Designing a minibinder against NusB

The surface this binder covers on NusB is mostly helical. Leucine, valine, alanine and aromatic side chains offer nonpolar ground, with a run of acidic residues along one side and arginines on nearby loops. The target is the transcription antitermination protein from Hyphomicrobiales, and the binder is a helical protein of 68 residues.

Target sequence: MTTPRRPPVARSAARLGAVQALYQMDVASSDVGETMAQFSSRAQGDNFENGDCGEADYKHLRLVAEGAVREQALLDPALDAILDKEWPLHRLDVTVRSILRAAAFEIYFMDKVPSRVALSEYVDVADAFFDGGDEPRFINGVLNTLARNRRPEEFTA

Starting binder: SLLEKLKGMSQEEIKKESVRAFEDDPKVFEEYSGMTSEEIREEISGYFSDETDINFVFALFKFLIKKL

All structures and outcomes here come from computation, and none from experiment. Each round makes replacements in the best design so far, called the reference, and is judged against it. At the outset, the binder's second and fifth helices make most of the contacts.

Round 1. Phenylalanine in place of the binder's Ser10, with glutamate in place of Leu64, is predicted to weaken binding sharply. Both original residues only graze the target, and the variant has no reliable pose. Leu64 may support the binder's own fold, which a charge could disturb.

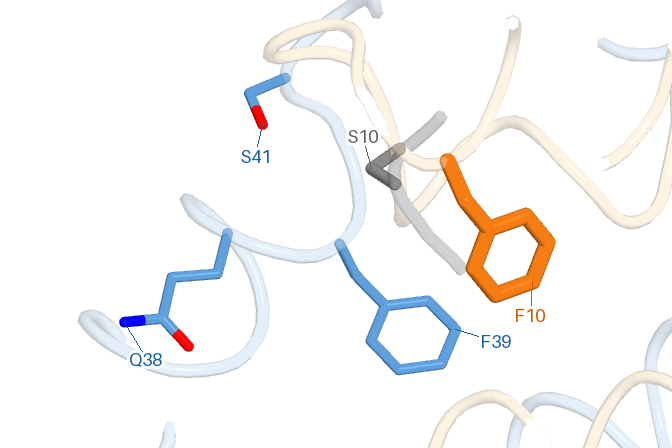
Phenylalanine in place of Ser10, overlaid on the reference pose near target Gln38, Phe39 and Ser41, with the old side chain gray, the new one orange and target residues blue. Throughout, dashed lines are the polar contacts of just the one model drawn; the text goes by what most predictions agree on, which may be fewer bonds.

Round 2. Asparagine in place of Glu13 and leucine in place of Pro26 bring a large predicted loss. The binder's Glu13 rests against the target's Arg42, which the shorter asparagine hardly reaches. Pro26 lies against the target's Arg6, while leucine finds no lasting partner. Binder Gln11 and Phe58 also lose packing.

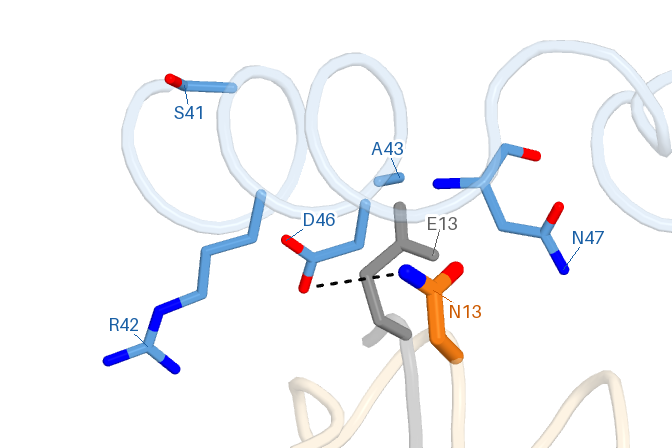
Asparagine in place of Glu13, near target Ser41, Arg42 and Ala43.

Round 3. With leucine in place of Arg20 and asparagine in place of Leu60, the modelled interface deteriorates badly. No dependable pose emerges, although binder Arg20 has no regular target contact and Leu60 only brushes the target's Leu16. A polar group may be a poor fit beside that leucine.

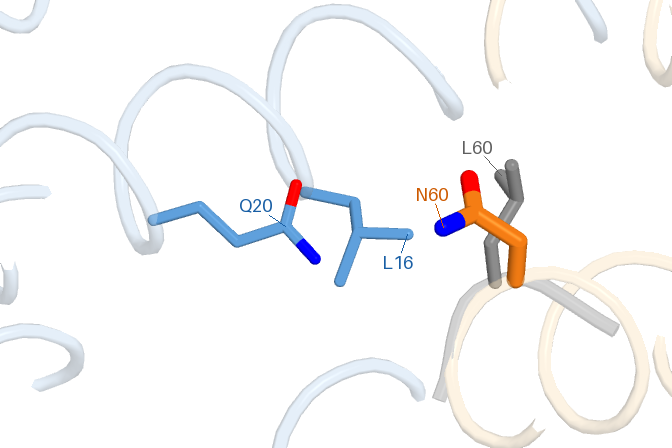
Asparagine in place of Leu60, with target Leu16 and Gln20.

Round 4. Phenylalanine in place of Ser10, this time with glutamate in place of Lys66, is expected to hurt. The binder's Lys66 forms salt bridges with target Asp124 and Asp127. Glutamate loses both, probably repelled by their like charge. The new phenylalanine settles against the target's Arg42, so this ring alone seems unlikely to explain the lost pose in round 1.

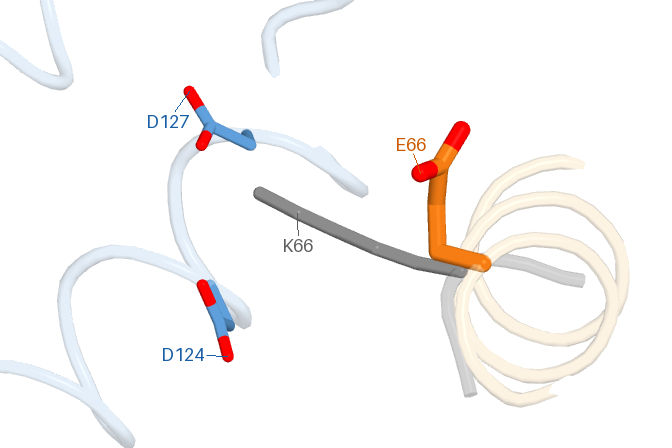
Glutamate in place of Lys66, with target Asp124 and Asp127.

Round 5. Lysine in place of Ala59 and glutamine in place of Lys62 are predicted to weaken binding greatly. The binder's small Ala59 fits against target Ala128 and Phe129, and lysine keeps only the second contact. Neutral glutamine cannot make Lys62's salt bridge to target Asp131. Binder Gln11 and Phe56 lose contacts too.

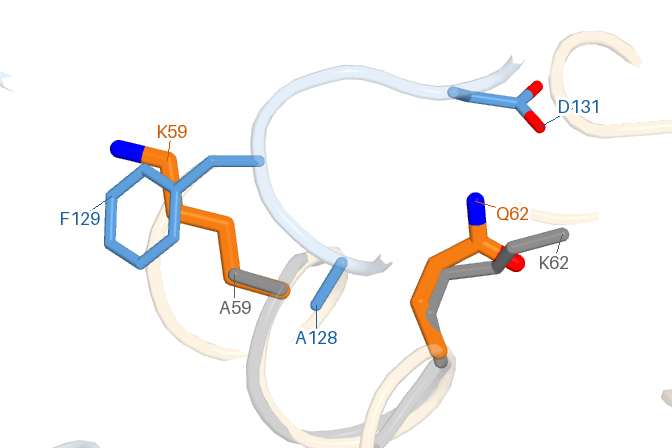
Lysine in place of Ala59 and glutamine in place of Lys62, with target Ala128, Phe129 and Asp131.

Round 6. Arginine in place of Lys16 and arginine in place of Ala59 give a predicted loss. Position 16 makes only glancing contacts either way, and Arg59 still packs on target Ala128 and Phe129. As in round 5, however, binder Gln11 leaves target Gln20 and binder Phe56 leaves target Leu16. A long side chain at 59 may prop the surfaces apart.

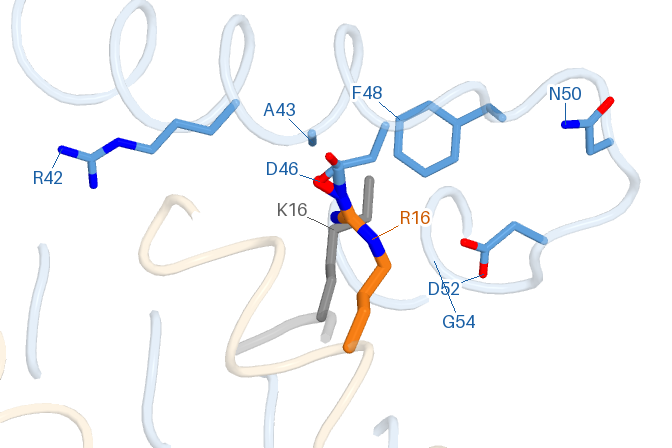
Arginine in place of Lys16, near target Arg42, Ala43, Phe48 and Gly54.

Round 7. Tyrosine in place of Ser10 and aspartate in place of Phe58 are expected to hurt a great deal. The model cannot place this variant with confidence. The binder's Phe58 lies against target Asp131, so aspartate would bring like charges together, though the tyrosine may share the blame.

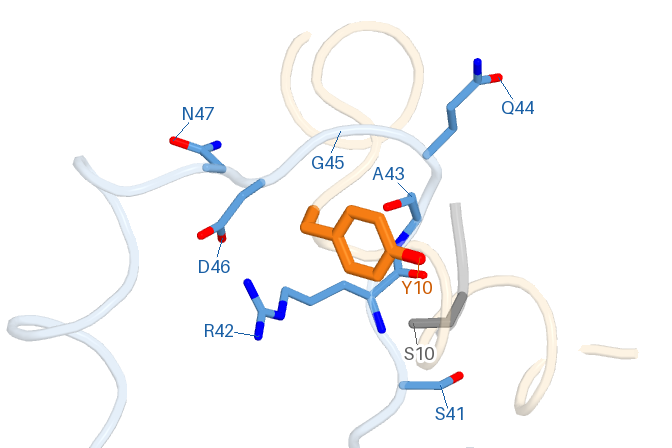
Tyrosine in place of Ser10, overlaid on the reference pose near target Ser41, Arg42 and Ala43.

Round 8. Proline in place of Phe22, together with alanine in place of Pro26, produces a steep predicted loss. In the reference, these binder residues cover target Val9 and Arg6 respectively, but the variant has no convincing pose. Proline lacks the backbone hydrogen that holds a helix together and may distort the second helix.

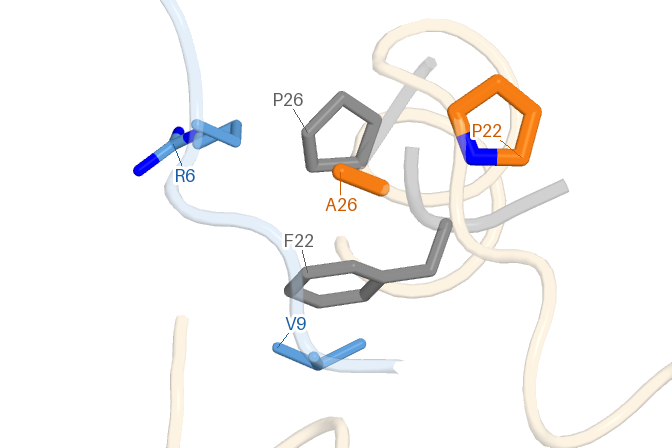
Proline in place of Phe22 and alanine in place of Pro26, overlaid on the reference pose with target Arg6 and Val9.

Round 9. Given glutamine in place of Glu17 and leucine in place of Pro26, the modelled interface deteriorates severely. The pose is again uncertain. Binder Glu17 has no persistent target contact, and every variant lacking Pro26 has fared badly. That hints at a role for the proline, although it is never replaced alone.

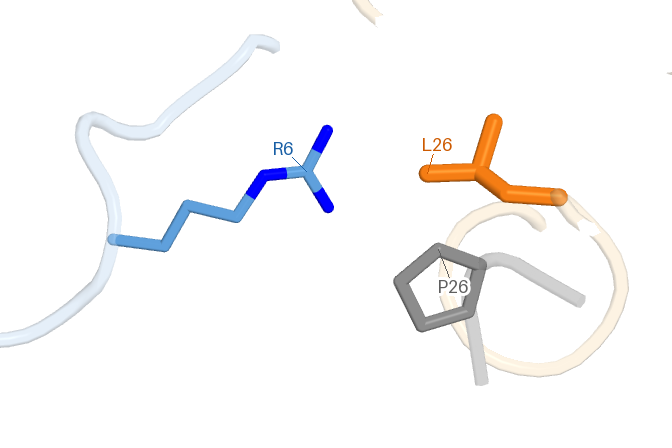
Leucine in place of Pro26, with target Arg6.

Round 10. Tyrosine in place of Lys62 and arginine in place of Lys67 are predicted to weaken binding. Tyrosine packs against target Asp127, Ala128 and Asp131 but gives up the salt bridge. Arginine trades Lys67's salt bridges to target Glu121 and Asp124 for a hydrogen bond to the backbone of target Pro7, close to the target's positive Arg6. The new contacts apparently do not repay the lost charge pairs.

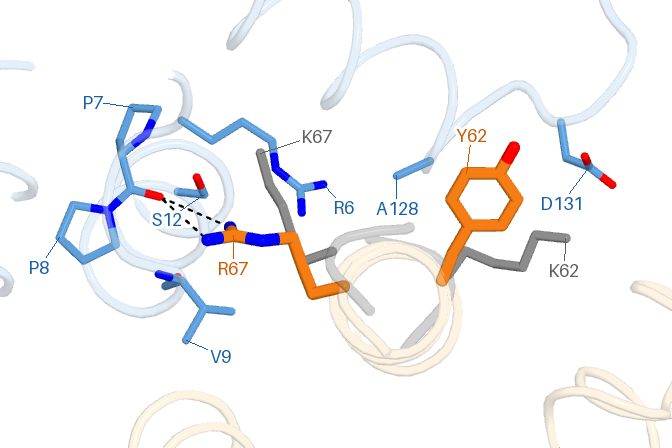
Tyrosine in place of Lys62 and arginine in place of Lys67, with target Arg6, Pro7, Val9, Ala128 and Asp131.

Round 11. A large predicted loss follows from leucine in place of Glu23 and arginine in place of Ser37. The binder's Ser37 hydrogen-bonds to target Asp131, while arginine, despite its complementary charge, holds no stable contact. Leucine loses Glu23's light touch on target Val9 and Ala10, and the binder shifts. The short serine probably suits the spacing better.

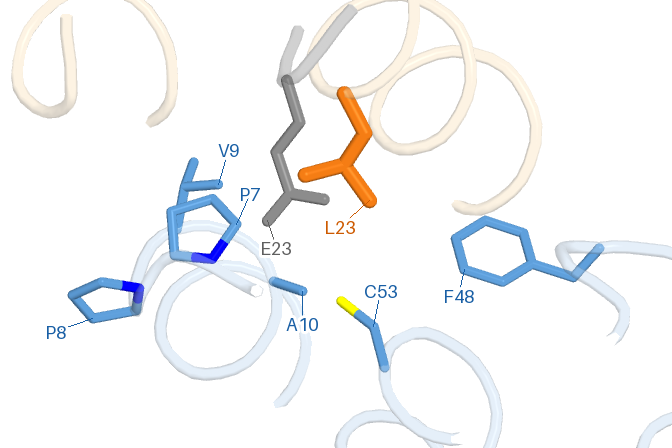
Leucine in place of Glu23, near target Pro8, Val9 and Ala10.

Round 12. Leucine in place of Glu12 and valine in place of Glu13 are expected to hurt. Leucine keeps the packing on target Phe39 and Tyr58, adds Ser40 and makes a backbone hydrogen bond with Phe39. Valine loses target Arg42, while binder Gln11 and Phe63 let go of target Gln20 and Val125 respectively. With other contacts gained too, the cause is unclear.

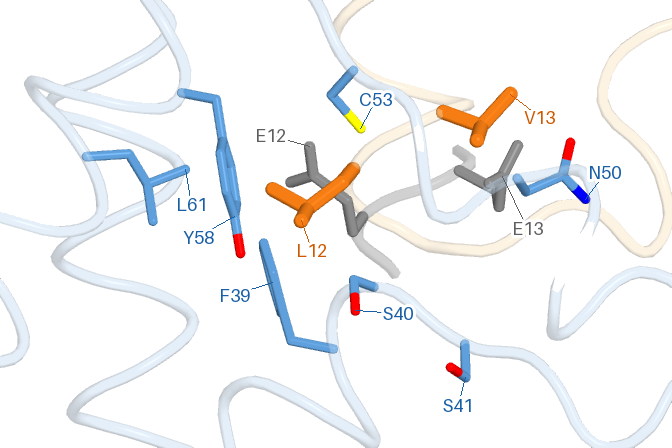
Leucine in place of Glu12 and valine in place of Glu13, near target Phe39, Ser40 and Tyr58.

Round 13. Methionine in place of Phe56, paired with proline in place of Glu30, is predicted to weaken binding substantially. No trustworthy pose remains. The binder's Phe56 lies across target Leu16 and Gln20, where flexible methionine may be a poor substitute for a flat ring. Glu30 stays clear of the target, but proline there could disrupt the third helix.

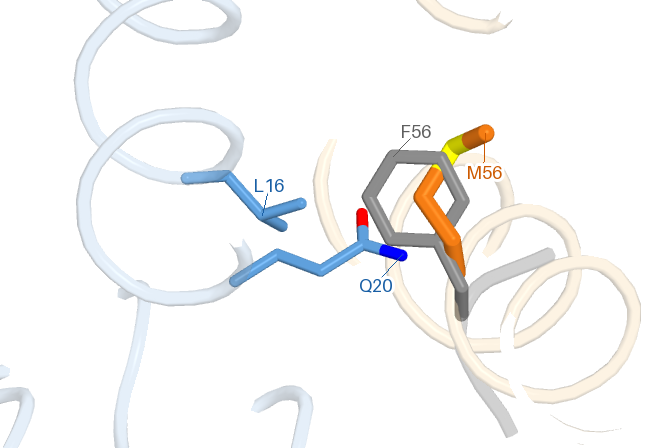
Methionine in place of Phe56, with target Leu16 and Gln20.

Round 14. Glutamine in place of Glu13 and leucine in place of Lys15 bring a predicted gain. Leucine keeps the lysine's contact with target Ala13 and adds target Tyr58, plausibly because a nonpolar side chain suits that pair. Glutamine only skims target Arg42, Asp46 and Phe48. Binder Gln11 leaves target Gln20 and gains a backbone hydrogen bond with target Phe39, while binder Lys16 and Thr52 meet target Tyr58 and Gln24 respectively. Both replacements enter the new reference.

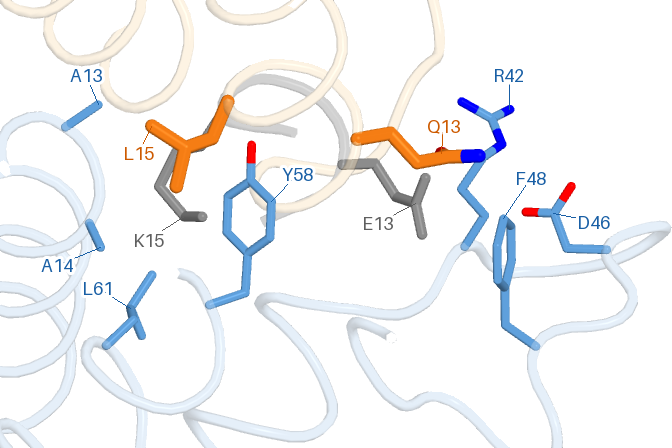
Glutamine in place of Glu13 and leucine in place of Lys15, with target Ala13, Arg42, Asp46, Phe48 and Tyr58.

Round 15. Arginine in place of Ser10 and aspartate in place of Ala59 are expected to hurt badly. Serine now packs on target Ser40 and Arg42, whereas arginine reaches the backbone of target Ala37. Aspartate keeps target Phe129 but loses Ala128. The binder shifts, and its Ser37 bond to target Asp131 breaks. Charge of either sign seems ill suited to the nonpolar spot facing position 59.

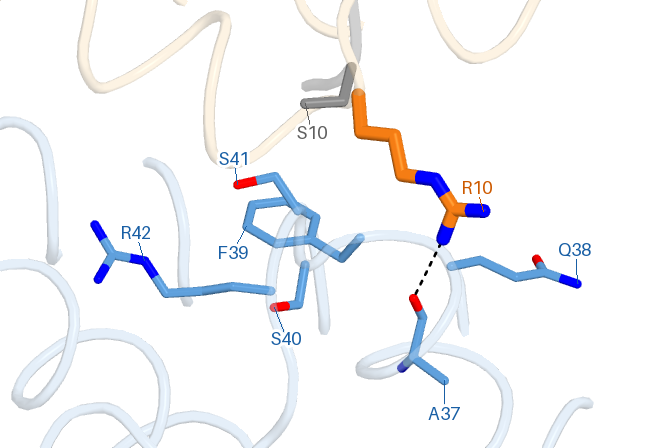
Arginine in place of Ser10, near target Ala37, Ser40 and Arg42.

Round 16. With tyrosine in place of Phe56 and methionine in place of Lys66, the modelled interface improves. Tyrosine preserves the ring's packing on target Leu16 and Gln20. Methionine gives up a salt bridge to target Asp127 but lies along Asp124, Asp127 and Ala128, and binder Lys67 pairs with target Glu121. Packing may thus substitute for charge at 66, though neither replacement is tested alone. Both carry forward into the reference.

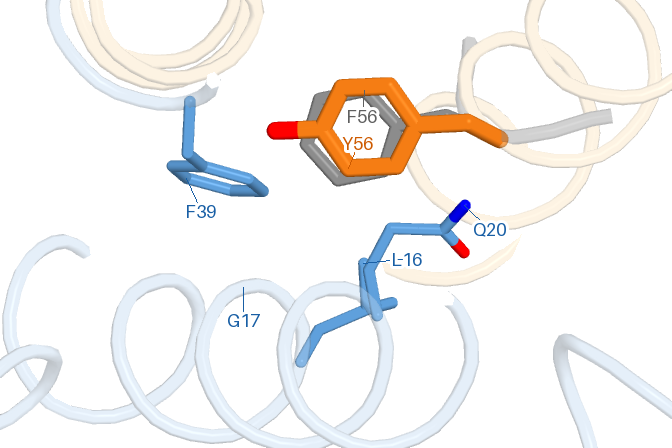
Tyrosine in place of Phe56, with target Leu16, Gly17, Gln20 and Phe39.

Round 17. Leucine in place of Phe63 and arginine in place of Lys67 lead to a heavy predicted loss. The variant cannot be positioned reliably. The binder's Phe63 nestles among target Ser12, Ala13, Leu16, Asp124, Val125 and Ala128, a space that leucine probably underfills. Lys67's salt bridges to target Glu121 and Asp124 are also at stake.

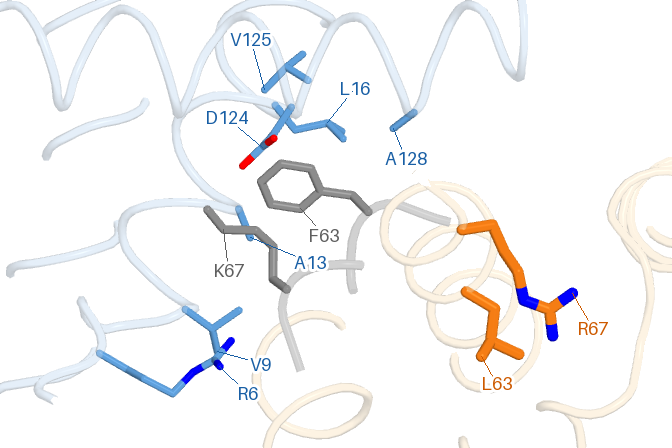
Leucine in place of Phe63 and arginine in place of Lys67, overlaid on the reference pose near target Arg6, Leu16, Asp124 and Val125.

Round 18. Leucine in place of Phe58 and lysine in place of Leu60 are predicted to weaken binding markedly. Leucine loses the ring's faint contact with target Ala128 and Asp131. Lysine keeps target Leu16 and hydrogen-bonds to target Gln20, but binder Gln11 and Glu12 lose their backbone bonds to target Phe39. Burying a charge beside Leu16 may cost more than the new bond returns.

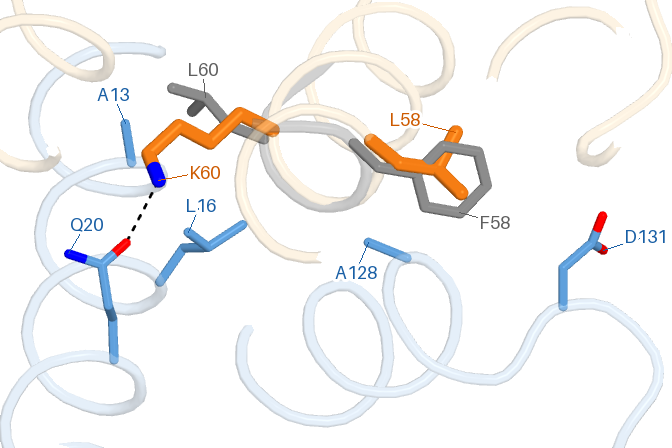
Leucine in place of Phe58 and lysine in place of Leu60, with target Leu16, Gln20, Ala128 and Asp131.

The best design overall is the reference from round 16, carrying Gln13, Leu15, Tyr56 and Met66. Its modelled interface is confident, and it is predicted to bind far better than the starting design.

Final binder: SLLEKLKGMSQEQILKESVRAFEDDPKVFEEYSGMTSEEIREEISGYFSDETDINYVFALFKFLIMKL

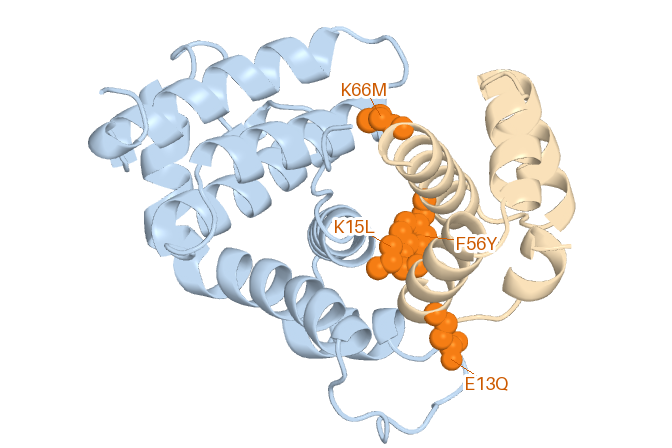
The final complex, with the target pale blue, the binder pale orange and side chains that differ from the start as orange spheres.

Because replacements come in pairs, advice on single positions is inference. The predictions favor a nonpolar center on the binder's fifth helix: phenylalanine at 63 between the target's helices, leucine at 60 and an aromatic ring at 56 against target Leu16, and a small alanine at 59 against target Ala128 and Phe129. Along the target's acidic edge, they favor binder Lys62 and Ser37 for Asp131, binder Lys67 for Glu121 and Asp124, and methionine packing at 66. On the second helix, they favor leucine at 15 against target Ala13 and Tyr58, with binder Gln11 and Glu12 holding the backbone of target Phe39.

The same predictions argue against acidic residues at binder positions 58 and 66, charged or polar ones at 59 and 60, arginine at 67 and bulky side chains at 10. They also favor keeping Pro26 and adding no new prolines to the helices.